# Side-chain changes in a nanobody against 4a-hydroxytetrahydrobiopterin dehydratase

The target was 4a-hydroxytetrahydrobiopterin dehydratase from Pseudomonadota.

Target sequence: MMEPTALESSKESARDAALSAAPGWQWSERPPSLFRRFQFGSYGQTRQFLDRLAEQSDALGVQPQNINFGTTYVNVTISASGPNLSESECRLAAELGRLATA

Starting nanobody, numbered sequentially along the chain: EVQLLESGGGEVQPGGSLRLSCAASGFTFSNFDMSWYRQAPGKQREWVSVITNGGRTNYAESVKGRFTISRDNAKNTLYLQMSSLRAEDTAVYYCTSFLLRLGGGLHIVEYWGQGTLVTVKP

This is the structural model for those sequences.
Amino acid sequence: MMEPTALESSKESARDAALSAAPGWQWSERPPSLFRRFQFGSYGQTRQFLDRLAEQSDALGVQPQNINFGTTYVNVTISASGPNLSESECRLAAELGRLATA
Amino acid sequence: EVQLLESGGGEVQPGGSLRLSCAASGFTFSNFDMSWYRQAPGKQREWVSVITNGGRTNYAESVKGRFTISRDNAKNTLYLQMSSLRAEDTAVYYCTSFLLRLGGGLHIVEYWGQGTLVTVKP
Repeated sequence: MMEPTALESSKESARDAALSAAPGWQWSERPPSLFRRFQFGSYGQTRQFLDRLAEQSDALGVQPQNINFGTTYVNVTISASGPNLSESECRLAAELGRLATA
Repeated sequence: EVQLLESGGGEVQPGGSLRLSCAASGFTFSNFDMSWYRQAPGKQREWVSVITNGGRTNYAESVKGRFTISRDNAKNTLYLQMSSLRAEDTAVYYCTSFLLRLGGGLHIVEYWGQGTLVTVKP
């Protein structure tokens, strides 16, 4: 198999860095994005997560591209505002993962 | 301007039934998820039931099969039908509303009523 081109290698490095910073998230392209579905045992837990998501979004200055939720789940998409996900965008993903297990 | 006004509370014997109502005004009722919470003396407030703006429902395990949440968007009214009531259901019941707004920032809009007391006699 031929080595990836410089552009392909740069994309793989950015993808790997994002996934390393935010374990448990799924990567997608066009634009670079992280997606995760969070599951909860109750609506109360789901609501607590949404409250904390809003606090972290404000604190980091990062608004998720999409939030879709039901009574026991929250789906979050964080999309790159530039050519790649920023440090703050990856940090939001990491913080949400931490909040979901706390 | 926003109001959530609960009614229908009162005293009831174990095994009895009550229907709670919550009249809403000052906001677009059909856009909000609506919930009931309750707080027993000396305990933390706990979630009881939710009905989403799309009509999906969920219940706390302690009330499943005994309580039914419903809404009437034409009347801006939320309901909780309670049956097979037990002493542990004694609490102040609160009507709440919730909307997550995305755009121009991530915003949570939440309103609470003053509550209605339900007492199940020992």

Every structure and every effect on binding described here was predicted by computer, not measured.

## Leu100Phe

Leu100Phe, in the nanobody's CDR3 loop, was predicted to be severely damaging relative to the starting design, which remained the current lead. Leu100 had rested against Ile67 and Phe69 on a target strand, whereas the mutant could not be placed reliably on the target. Phenylalanine is also hydrophobic, so the trouble probably lay in the size and shape of its rigid ring.

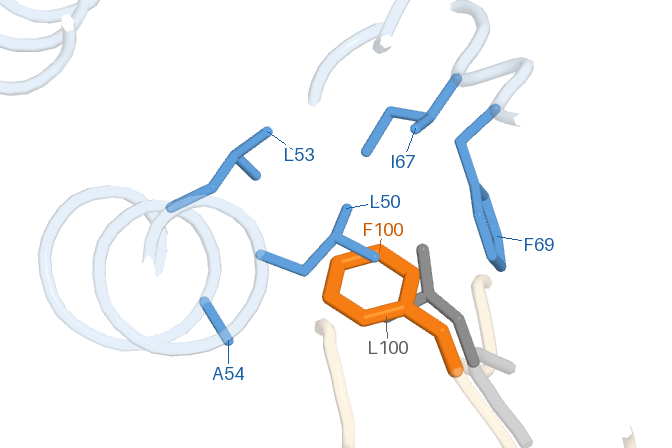
Leu100Phe beside target Leu50, Ile67 and Phe69, with the old side chain in gray, the new one in orange and target residues in blue. Only one of the repeated predictions is pictured each time, with dashes for its possible hydrogen bonds; the text counts only contacts that most of the models share.

## Ile108Pro

The CDR3 change Ile108Pro brought a large predicted loss. Isoleucine had lain against Asp51 and Ala54 on a target helix, and with proline no trustworthy complex emerged. Proline restricts the backbone and removes an amide hydrogen, so it may have distorted the loop as well as giving up those contacts.

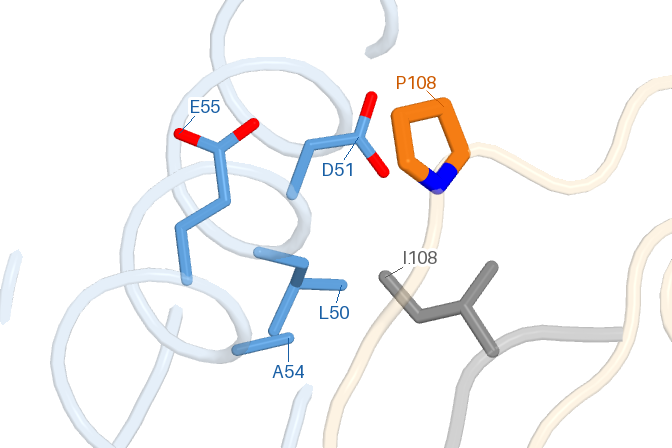
Ile108Pro overlaid on the earlier pose, near target Asp51 and Ala54.

## Gly105Tyr

Gly105Tyr, also in CDR3, was predicted to be tolerated, with no clear gain, and was not kept. Tyrosine preserved glycine's backbone hydrogen bond to target Gln63, an interaction that needs no particular side chain. The ring found no partner of its own, while nanobody Val50 lost touch with target Thr71, and nanobody Leu102 with target Gln63.

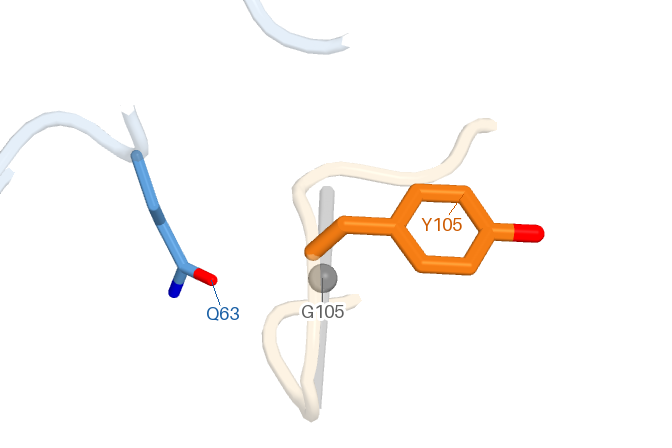
Gly105Tyr next to target Gln63.

## Leu102Ile and Glu110Asp

Together, the CDR3 changes Leu102Ile and Glu110Asp were expected to reduce affinity sharply. Leu102 had covered target Gln63, Asn66 and Ile67, and Glu110 had formed a salt bridge with target Arg47. The mutant's position on the target was uncertain. Both changes look conservative, but isoleucine branches closer to the backbone and aspartate has a shorter reach. Either or both could have been responsible.

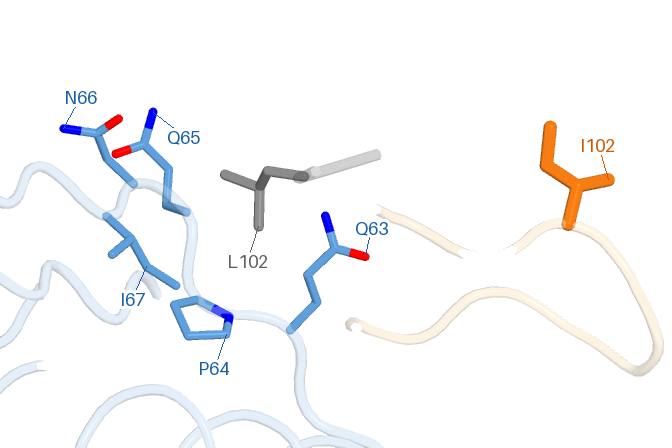
Leu102Ile superimposed on the earlier pose, with target Gln63, Asn66 and Ile67.

## Gly105Ser

Gly105Ser was predicted to be harmless but no better, so the current lead stood. Serine only grazed target Gln63, and the backbone hydrogen bond disappeared. This suggested that the bond was dispensable.

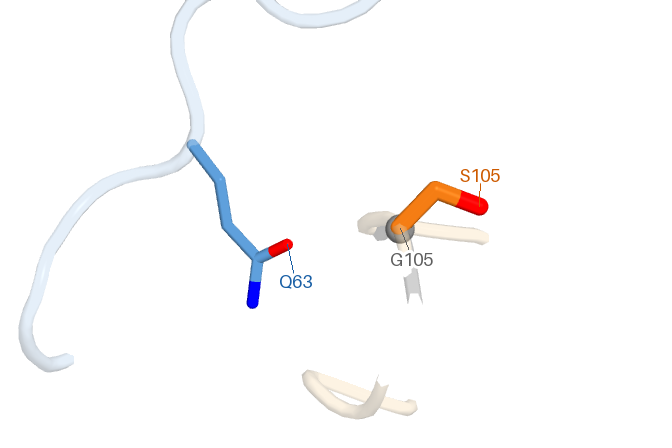
Gly105Ser alongside target Gln63.

## Val50Thr

In CDR2, Val50Thr was predicted to be harmful. Valine had sat against target Tyr43 and Thr71, whereas threonine made no lasting contact and the nanobody shifted on the target. The two side chains are similar in shape, so trading a methyl for a hydroxyl probably weakened a nonpolar contact.

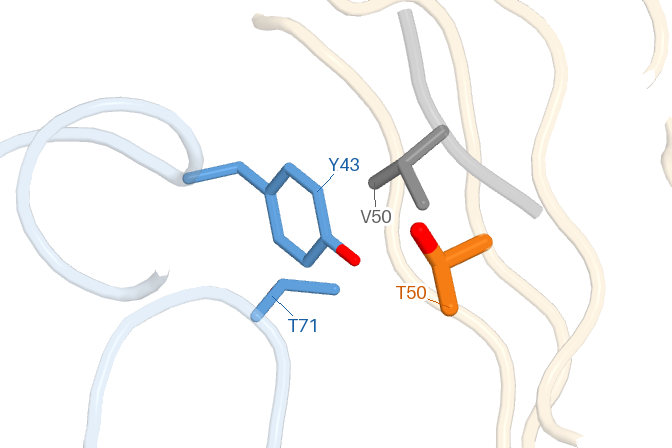
Val50Thr with target Tyr43 and Thr71.

## Phe98Leu

A large predicted loss followed the CDR3 change Phe98Leu. The phenylalanine ring had spanned Arg47 and Leu50 on the target helix and Phe69 on the strand, and without it the prediction gave no dependable binding geometry. Leucine kept the hydrophobic character but probably lacked the broad, flat surface needed to bridge these residues.

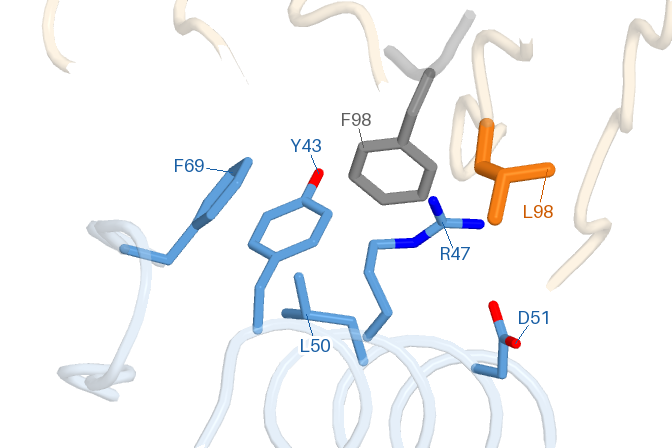
Phe98Leu laid over the earlier pose, among target Arg47, Leu50 and Phe69.

## Glu110Trp

Glu110Trp was predicted to be very harmful. It replaced the carboxylate that had paired with target Arg47 with a bulky neutral ring, and the complex could no longer be modelled with confidence. The earlier mutant containing Glu110Asp was also consistent with a need for both charge and reach here, although it carried a second change.

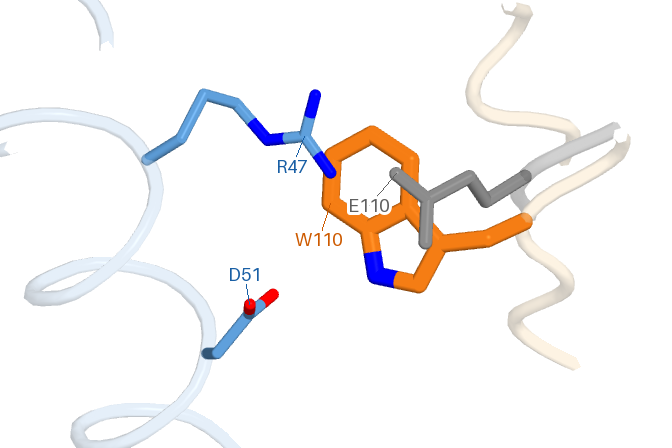
Glu110Trp overlaid on the earlier pose, beside target Arg47 and Asp51.

## Gly105Ser and Ile108Asn

Combining Gly105Ser with Ile108Asn was expected to reduce affinity greatly. Gly105 had bonded to target Gln63 and Ile108 had leaned on target Asp51 and Ala54, but the mutant had no reliable placement. Because Gly105Ser alone had been tolerated, Ile108Asn was the likelier cause. Neither polar asparagine nor compact proline seemed able to replace isoleucine's nonpolar bulk against the helix.

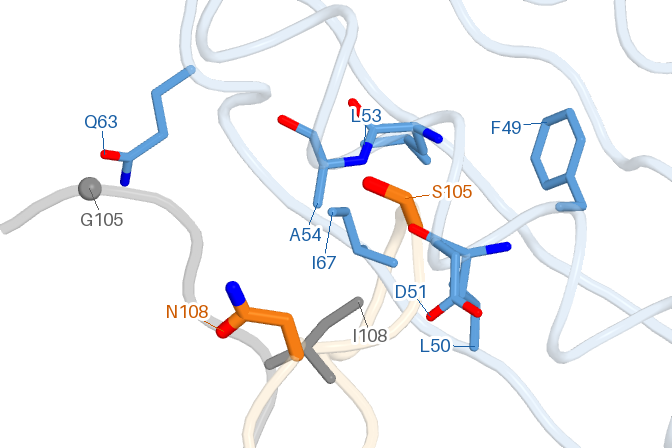
Ile108Asn and Gly105Ser superimposed on the earlier pose, with target Asp51, Ala54 and Gln63.

## Arg56Asp and Asn58Asp

The CDR2 pair Arg56Asp and Asn58Asp was predicted to be advantageous, and this mutant became the current lead. Arg56 had made no stable contact, while Asp56 brushed target Thr71. Nanobody Asp58 stayed against Thr71 but exchanged asparagine's hydrogen bond to that residue for one to the backbone of target Tyr43, against which it also settled. Nanobody Trp47 gained contact with target Gly44, and nanobody Val50 parted from Thr71.

Tyr43 lay at the start of a helix, where free backbone amides often welcome a carboxylate. That could explain the gain, but neither change was tested alone.

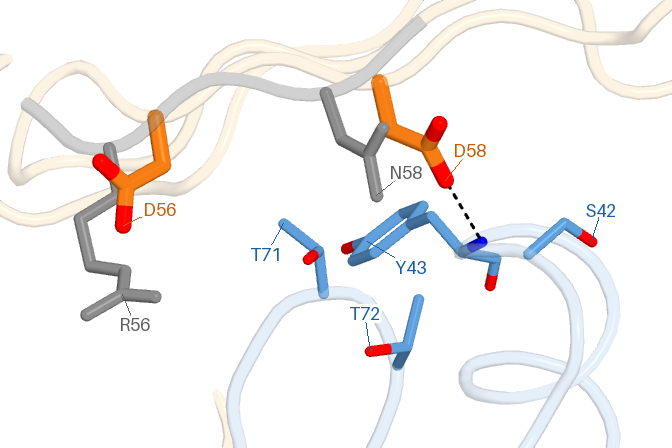
Arg56Asp and Asn58Asp near target Ser42, Tyr43, Thr71 and Thr72.

## Leu99Ser

Leu99Ser, in CDR3, gave a predicted loss against the new lead. Neither residue consistently touched the target, so the contacts did not explain the result. Leucine may have supported the loop between Phe98 and Leu100.

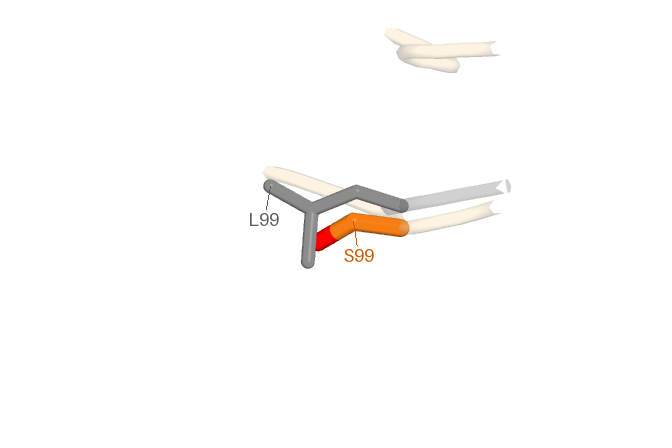
Leu99Ser, with no target residue near enough to be drawn.

## Leu106Val

The CDR3 change Leu106Val was expected to enhance affinity and was carried forward. In the preceding lead, leucine had met target Leu53, Ala54 and Ile67. Valine kept these partners and added target Ser57, which leucine had touched in the starting design. Nanobody Leu100 also reached target Leu50, and the backbone of nanobody Gly104 formed a hydrogen bond to target Gln63. The shorter side chain may have let the loop fit more snugly between helix and strand.

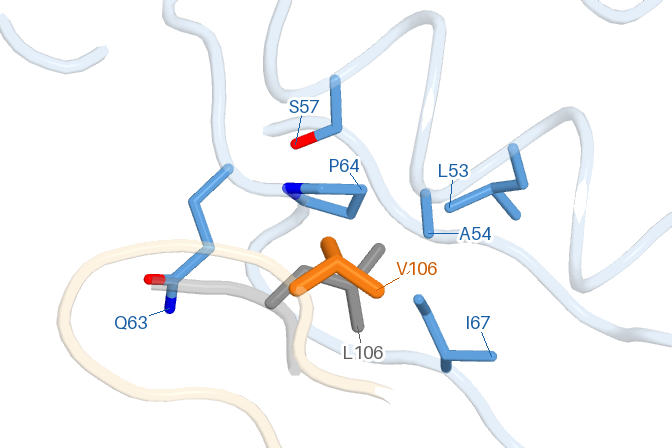
Leu106Val among target Leu53, Ala54, Ser57 and Ile67.

## Phe98Glu

Phe98Glu was predicted to be highly damaging. With the ring removed from target Arg47, Leu50 and Phe69, no convincing complex was found. Glutamate might seem a natural partner for the arginine, but it would also put a charge beside two hydrophobic residues. Like Phe98Leu, this mutant pointed to a need for aromatic surface.

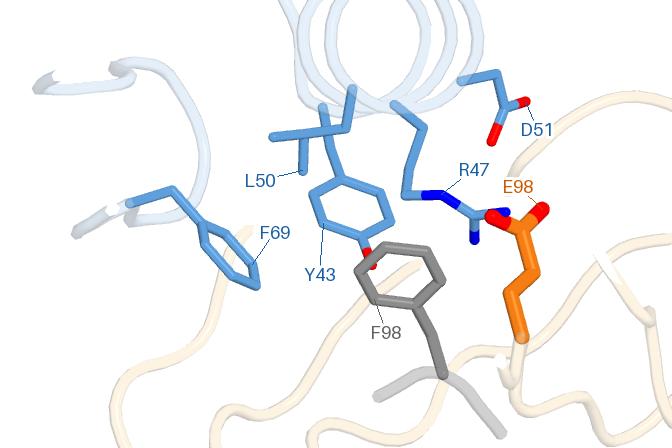
Phe98Glu laid over the earlier pose, near target Arg47, Leu50 and Phe69.

## Phe98Glu and Val106Phe

Pairing Phe98Glu with Val106Phe produced a large predicted loss. Phe98 had bridged the target helix and strand, and Val106 had nestled among target Leu53, Ala54, Ser57 and Ile67; the mutant's contacts could not be assigned reliably. Phenylalanine may have crowded valine's site, but Phe98Glu alone had already caused a large loss, so the effect of Val106Phe remained unknown.

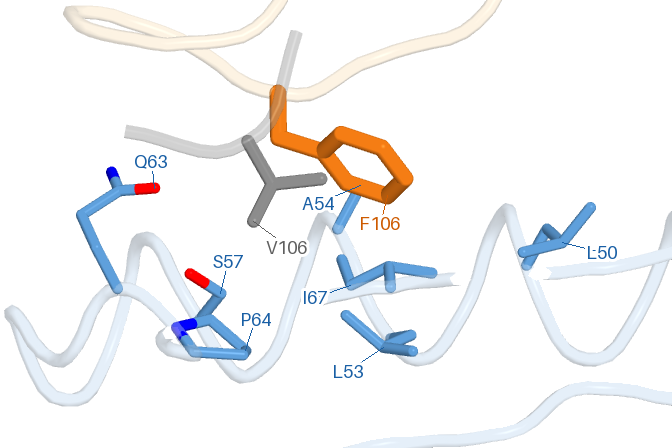
Val106Phe with target Leu53, Ala54, Ser57 and Ile67.

## Val50Leu and Gly105Ala

The mutant carrying Val50Leu and Gly105Ala was expected to reduce affinity. Where valine had pressed against target Tyr43, leucine only skimmed Tyr43 and Thr71. Alanine lost glycine's backbone hydrogen bond and made only glancing contact with the target's Ser57, Asp58 and Gln63.

Nanobody Tyr37 now touched target Tyr43, while the nanobody's Trp47 and Asp58 gained a contact and a hydrogen bond, respectively, with target Thr71. However, nanobody Leu102 came away from target Asn66 and Ile67, which may have outweighed those additions. The earlier tolerance at position 105 cast suspicion on Val50Leu without isolating it.

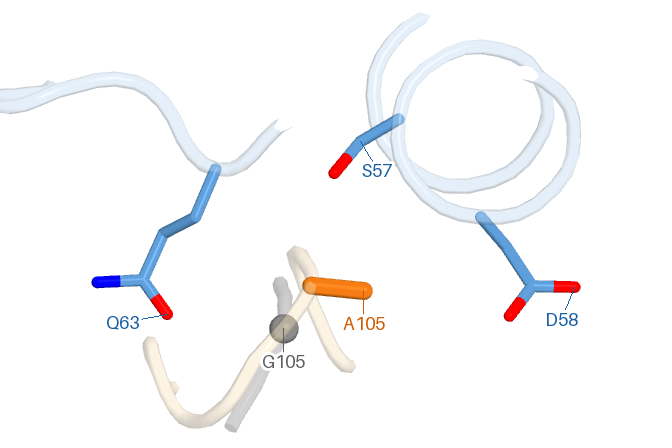
Gly105Ala beside target Ser57, Asp58 and Gln63.

## Ser35Arg and Leu100Tyr

Ser35Arg in CDR1, together with Leu100Tyr, was predicted to be severely harmful. Ser35 had lightly touched target Tyr43, and Leu100 had fitted against target Leu50, Ile67 and Phe69. No credible arrangement was obtained for the mutant. The result echoed Leu100Phe, suggesting again that a ring fitted poorly there, though the long, charged arginine could also have contributed.

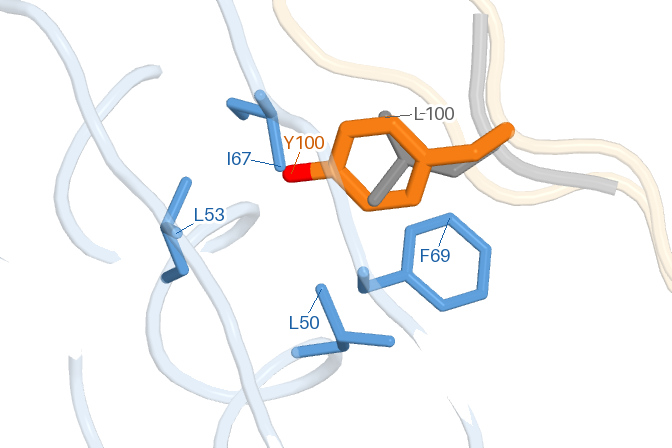
Leu100Tyr near target Leu50, Leu53, Ile67 and Phe69.

## Asp33Phe

The CDR1 change Asp33Phe was predicted to be helpful and joined the current lead. Aspartate had scarcely reached target Tyr43 and Phe69, whereas phenylalanine lay against both and against target Gly70. Nanobody Asp58 also regained close contact with Tyr43. A nonpolar ring probably suited this aromatic patch better than a carboxylate, which is costly to shield from water.

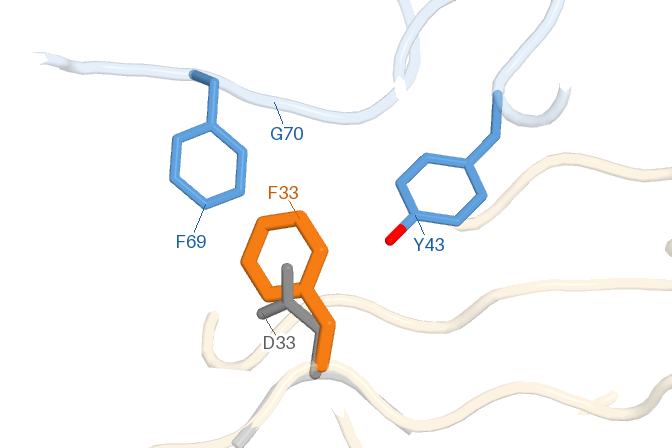
Asp33Phe with target Tyr43, Phe69 and Gly70.

## The final design and what the target favored

The best design combined Asp33Phe, Arg56Asp, Asn58Asp and Leu106Val. It showed a large predicted gain over the starting nanobody, and its interface was modelled with confidence.

Final sequence: EVQLLESGGGEVQPGGSLRLSCAASGFTFSNFFMSWYRQAPGKQREWVSVITNGGDTDYAESVKGRFTISRDNAKNTLYLQMSSLRAEDTAVYYCTSFLLRLGGGVHIVEYWGQGTLVTVKP

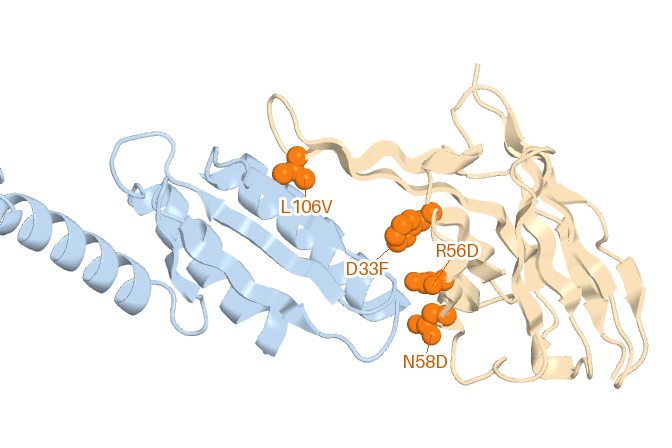
The whole final complex, with the target in pale blue, the nanobody in pale orange and side chains that differ from the start as orange spheres.

The predictions favored a closely fitted, hydrophobic CDR3 across the target's helix and strand. Aromatic Phe98 spanned target Arg47, Leu50 and Phe69, while aliphatic Leu100 and Leu102 covered the strand around target Ile67. Compact Val106 sat between helix and strand, and Ile108 lay along the helix. Among the polar contacts, nanobody Glu110 paired with target Arg47, and the backbones of nanobody Gly103, Gly104 and Gly105 bonded to target Gln63, although position 105 also accepted serine or tyrosine.

Around target Tyr43, the predictions favored an aromatic ring at nanobody position 33, supported by framework Trp47 and small, nonpolar Val50. They also favored the aspartate pair at positions 56 and 58, with the latter bonding to the target backbone.

The nanobody changes to avoid, according to the predictions, were removing the ring at 98, adding one at 100, placing proline or a polar residue at 108, giving up glutamate at 110, and putting small polar residues at 50 or 99. Hydrophobicity alone was not enough, since the preferred size and shape differed from one position to the next.